Variants of a minibinder against 6,7-dimethyl-8-ribityllumazine synthase

The target was 6,7-dimethyl-8-ribityllumazine synthase from Bdellovibrio bacteriovorus.

Target sequence: MGKIKVGVVTARWNQEITSKLEEGAISYLEACEDVEIFAALVPGAVEIPLACQAFLEAGCDGVVALGVVIRGDTSHYDYVCNSVTDGVTRLMLDYKKPIGFGVLTTENEEQALARAGGDHGNKGEEAAQVTMEMIGLTQEIPAAMKTALMLAKKAPAKAAKKPAKAAAKTQKKKKKVRK

Starting binder sequence: MIELELTREEHAELVERLRARARANPGGTTRYEISVEGNYLVVVNILRTKKGTEVYEVFIPLN

Folding the sequences together gives this model.
Amino acid sequence: MGKIKVGVVTARWNQEITSKLEEGAISYLEACEDVEIFAALVPGAVEIPLACQAFLEAGCDGVVALGVVIRGDTSHYDYVCNSVTDGVTRLMLDYKKPIGFGVLTTENEEQALARAGGDHGNKGEEAAQVTMEMIGLTQEIPAAMKTALMLAKKAPAKAAKKPAKAAAKTQKKKKKVRK
Amino acid sequence: MIELELTREEHAELVERLRARARANPGGTTRYEISVEGNYLVVVNILRTKKGTEVYEVFIPLN
């Protein structure tokens, strides 16, 4: 049984805040069994998707993306936020692997600090939790559907002599995955 | 903390030894922090077991 490999990409821009997001994410992942963590820093939020791609191509099962984008005077904020979300979304679908989104997009530094271990929790920790849950779920759905489709094929209603005999559809091993 | 200058091959050997030690200890884990400083790839390799934490900061020349 191999270890789950999780990348953690943290932007250095606003590093006082992003380091708290990273600490929350890594602390959560270190408490998980069978997880190996690969962490890297990138200059800013715009660079996050490319580093996520590098981790996915290298074989990570999921990635946690961490950054802080604080609104300024221009529409630059909107373009940065859109660039990151579009890139992350594309990667998740192209690689069929989760990227937990812990990039804060706030009006000011106080709002970001509140969500990086302050009064509103730690979005880095939450993104890591989401990443782990989605790693499991994306593996579970295909396996469950493959089993269900095979059982349907193997249990044709060829009960010529047994009018009440139903096909055997008992699954002896179900994955007990919940939240 | 131990600081080392290693080739990529020597670092890969260190990683395999750290992974093996983590597997040999219940609850053992490894973590890697990757960065670039000047002309070096820097990898901080962290092994955590019930006996404690070992940290190997490895500098790999980029040429």

All structures and binding effects described here were predicted by computation, not measured.

When R31V was modeled in the binder's second strand, the complex was destabilized. R31 had rested against target I26 and I37 and formed a salt bridge with target E30. The variant could not be placed reliably, but valine presumably lacked the reach and charge for that role. The starting design remained the parent, the best design so far and the basis for the next step.

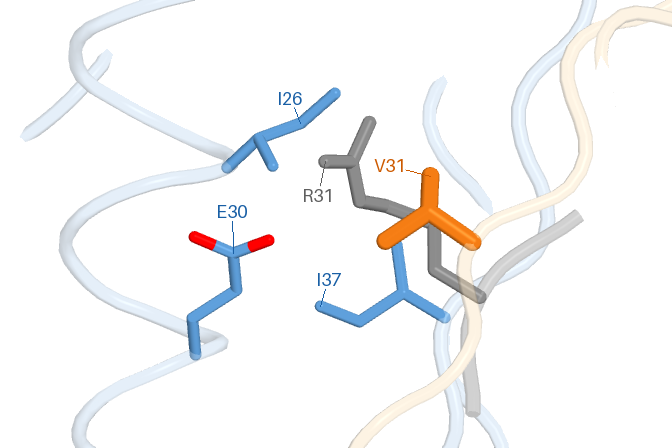
R31V near target I26, E30 and I37, with the old side chain gray, the new one orange and target residues blue. Only one of the repeated predictions is pictured each time, with dashes for its possible hydrogen bonds; the text follows the consensus of the predictions, so the two can differ.

Following Y32H, on the same strand, the binder was predicted to bind more tightly. Like tyrosine, histidine hydrogen-bonded to target E36, lay against E36 and F38, and paired through its backbone with I37 and A39. Binder R19 gained packing against E36, perhaps because the smaller ring left more room. This variant became the parent.

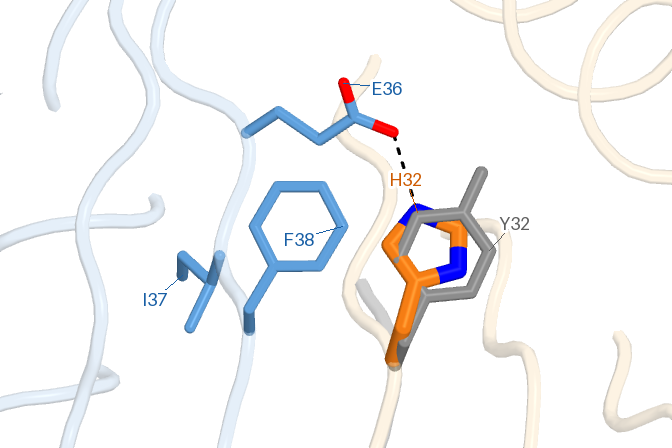
Y32H with target E36, I37 and F38.

The modeled complex suggested that T29R with H32Y loosened binding. Binder position 29 exchanged packing against target E30 for hydrogen bonds to the backbone of E30 and C32. Tyrosine kept histidine's contacts, but binder R19 lost its packing against target E36, and binder T30 its backbone bond to target I37. Undoing the previous step probably contributed, and neither replacement was kept.

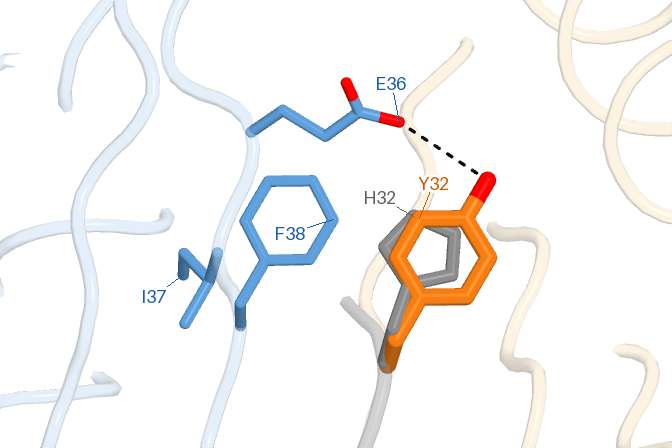
H32Y with target E36, I37 and F38.

The predicted outcome for H32L, relative to the parent, was a large loss. No dependable binding arrangement emerged. Leucine offered neither a hydrogen bond to target E36 nor a flat ring against F38, features that histidine and tyrosine shared and that likely mattered. H32 was retained.

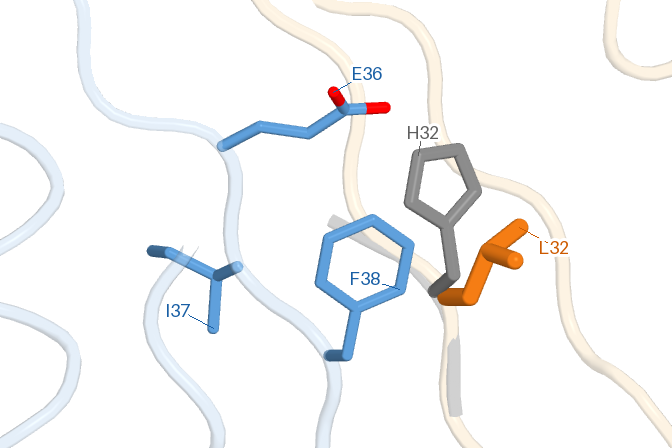
H32L with target E36, I37 and F38.

The I34V variant was predicted to associate far less readily than the parent and was dropped. I34, in the second strand, had made a backbone hydrogen bond to target A39. Valine could in principle do the same, and the variant's placement was uncertain, so the contacts did not explain the loss. The longer side chain may have better filled the space near target F38 and F55.

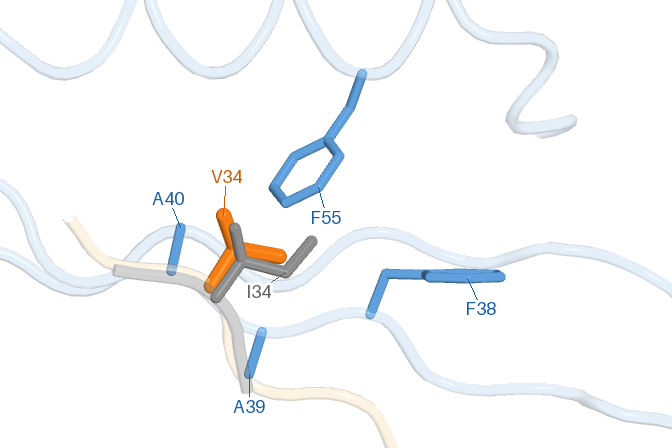
I34V with target F38, A39, A40 and F55.

The binder was next altered by G28A and R48K, and its computed grip tightened. In a loop, G28 had grazed target K3, whereas alanine made no lasting contact. In the third strand, K48 preserved the salt bridge with target E30 and added packing against it, while binder I34 settled against target F55. The step did not separate the two replacements, and both entered the parent.

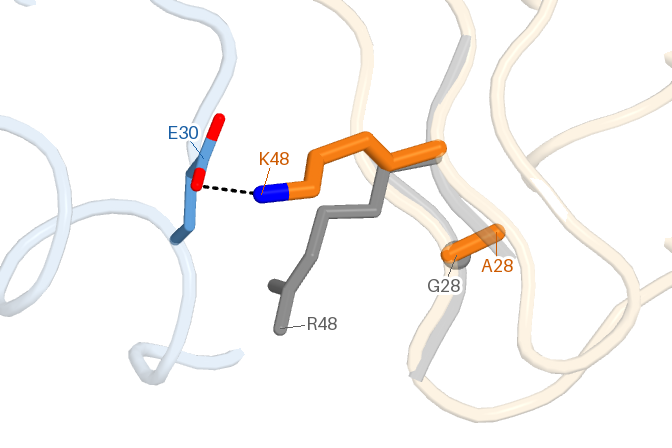
R48K and G28A with target E30.

When R19K was modeled in the first helix, the complex was strongly destabilized. Lysine kept the packing and salt bridge with target E36, but the binder shifted and its T30 lost a hydrogen bond to E36. Arginine's longer, broader side chain may have held a geometry that charge alone could not. R19 was retained.

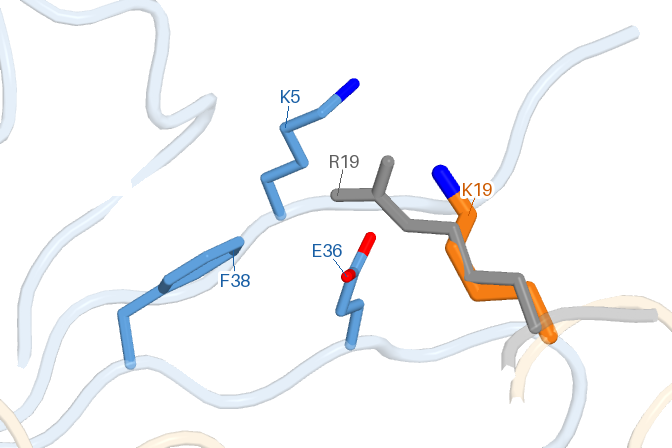
R19K with target K5, E36 and F38.

Following K48Q, the binder was expected to bind much less tightly. Lysine had leaned on target E30 and paired with its charge, whereas neutral glutamine scarcely reached it. Since arginine had also formed the salt bridge, positive charge appeared important here. The parent kept K48.

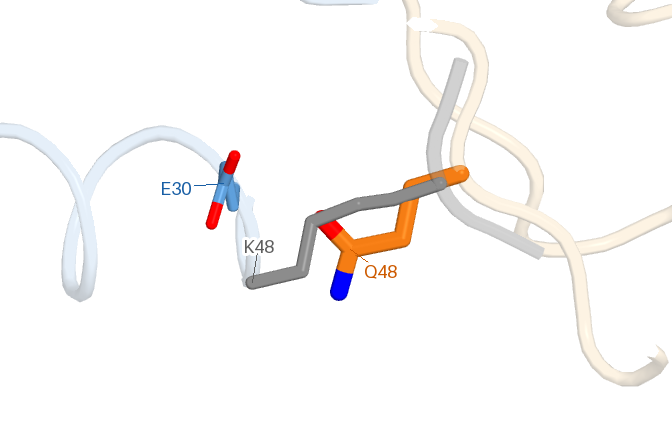
K48Q with target E30.

Modeling suggested that T29R alone greatly loosened binding. Arginine maintained threonine's packing against target E30 and added a hydrogen bond to its backbone, so the contacts did not account for the result. A long, charged side chain may have fitted poorly at this end of the strand. The replacement was discarded.

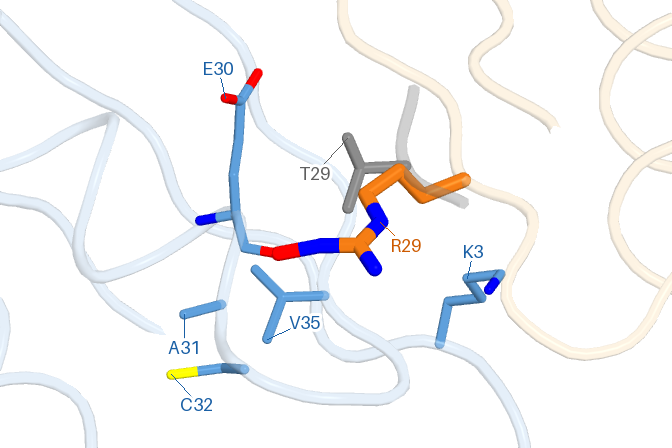
T29R with target K3, E30, A31, C32 and V35.

For R31V with E33D, the computed outcome was a large loss. V31 still touched target I37 but gave up I26 and the E30 salt bridge, while either acid at binder position 33 only brushed target A39. Binder T30 also lost its hydrogen bond to target E36, and binder I34 its contact with target F55. The first step made R31V the likelier cause, and the parent was unchanged.

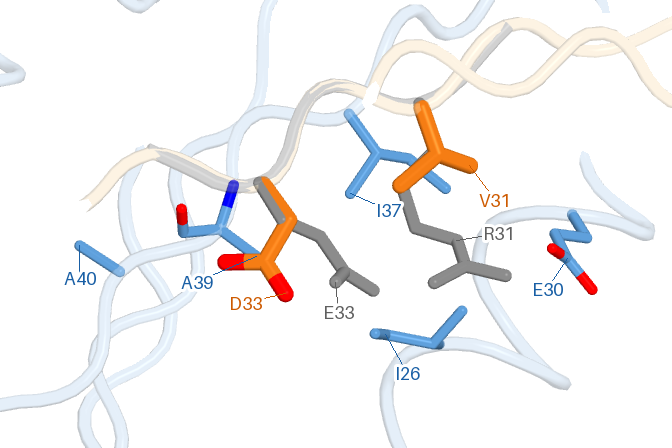
R31V and E33D with target I26, E30, I37, A39 and A40.

The variant combining T29S and E33D was predicted to associate more readily and became the parent. Serine sat against target E30 as threonine had, and D33 remained marginal to target A39. Binder T30 lost its hydrogen bond to target E36, and binder R31 its salt bridge with E30. The contacts therefore left the gain unexplained, and neither replacement could be credited alone.

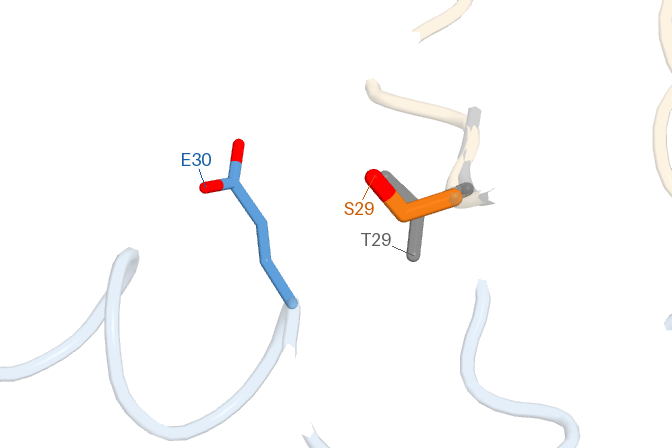
T29S with target E30.

With T30L, in the second strand, the binder's modeled grip tightened. Leucine preserved the backbone hydrogen bond to target I37 and added packing against target E36. Threonine no longer bonded to E36 in the parent, so a larger nonpolar side chain probably added contact surface at little cost. L30 was carried forward.

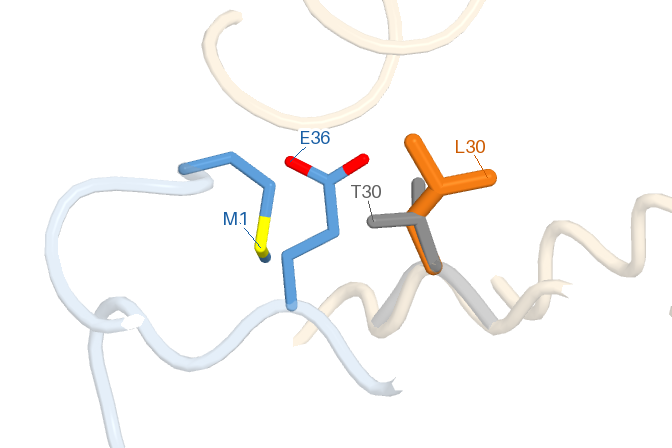
T30L with target M1 and E36.

When L30K was modeled, the complex was destabilized. Lysine reproduced leucine's contacts with target E36 and I37 without forming a salt bridge, and binder R19 lost its packing against E36. Another positive charge near R19 may have disturbed it. The parent kept leucine.

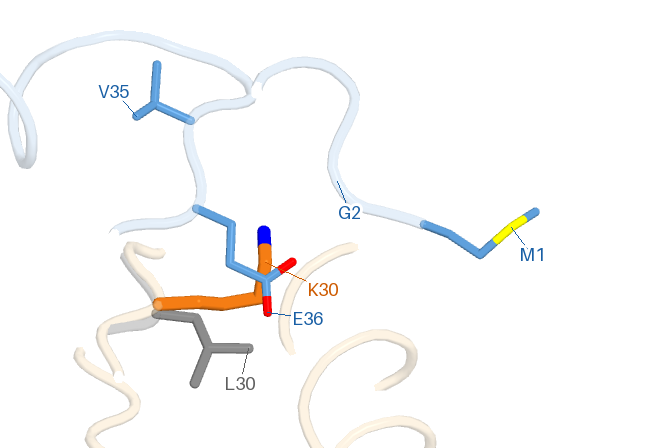
L30K with target M1, G2, V35 and E36.

Following R31I, the binder was predicted to bind far less tightly. Arginine had lain across target I26 and I37, whereas the variant docked differently, with isoleucine only skimming target A39 and A40. The parent already lacked the R31 salt bridge, so the loss suggested a need for a long, flexible side chain, consistent with the valine results. R31 was retained.

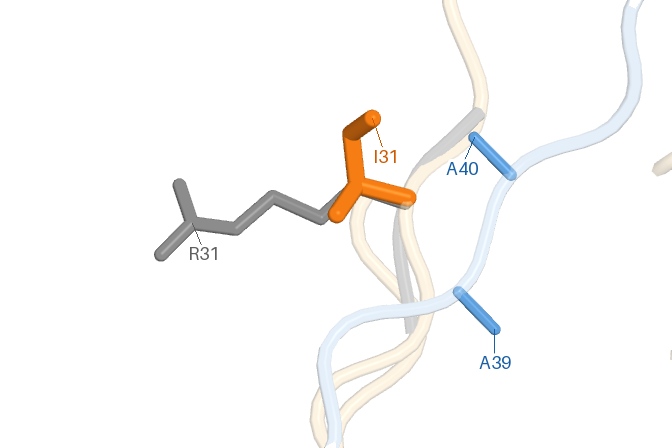
R31I with target A39 and A40, the old binder superimposed on the new pose.

The modeled complex suggested that A22V, in the first helix, left binding essentially unchanged. Alanine had rested against target M1, and valine made only glancing contact with target K3. This contact with the target's N-terminus seemed to contribute little, and the parent kept A22.

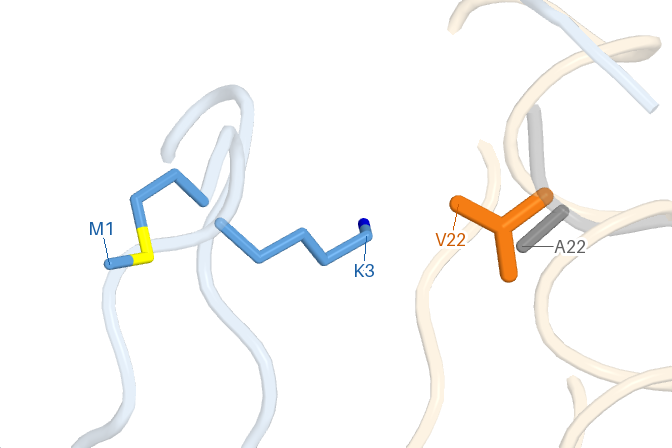
A22V with target M1 and K3.

The best design overall carried G28A, T29S, T30L, Y32H, E33D and R48K. It was predicted to bind far better than the starting design, and its interface was modeled with confidence.

Final binder sequence: MIELELTREEHAELVERLRARARANPGASLRHDISVEGNYLVVVNILKTKKGTEVYEVFIPLN

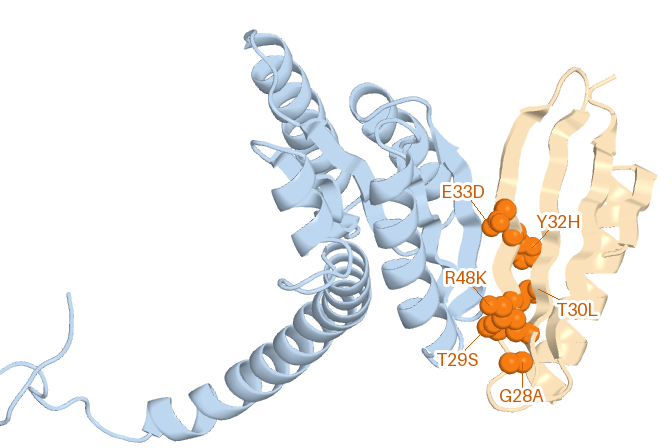
The whole final complex, with the target pale blue, the binder pale orange and side chains that differ from the start as orange spheres.

The predictions favored a binder whose second strand paired, through the backbone of positions 30, 32 and 34, with target I37 and A39. Along that strand they favored leucine at 30 against target E36, a long arginine at 31 across target I26 and I37, a compact hydrogen-bonding histidine at 32 beside target E36 and F38, and isoleucine at 34 against target F38 and F55. Salt bridges flanked the strand, with target E36 best matched by arginine at binder position 19 and target E30 by a positive residue at 48. Lysine at 48, alanine at 28, serine at 29 and aspartate at 33 were favored only within paired replacements.

The predictions disfavored beta-branched residues at binder position 31, leucine at 32, a shorter side chain at 34, neutral glutamine at 48, and the added positive residues arginine at 29 and lysine at 30. Chemical similarity was no safeguard, since R19K and I34V each brought a large predicted loss of binding.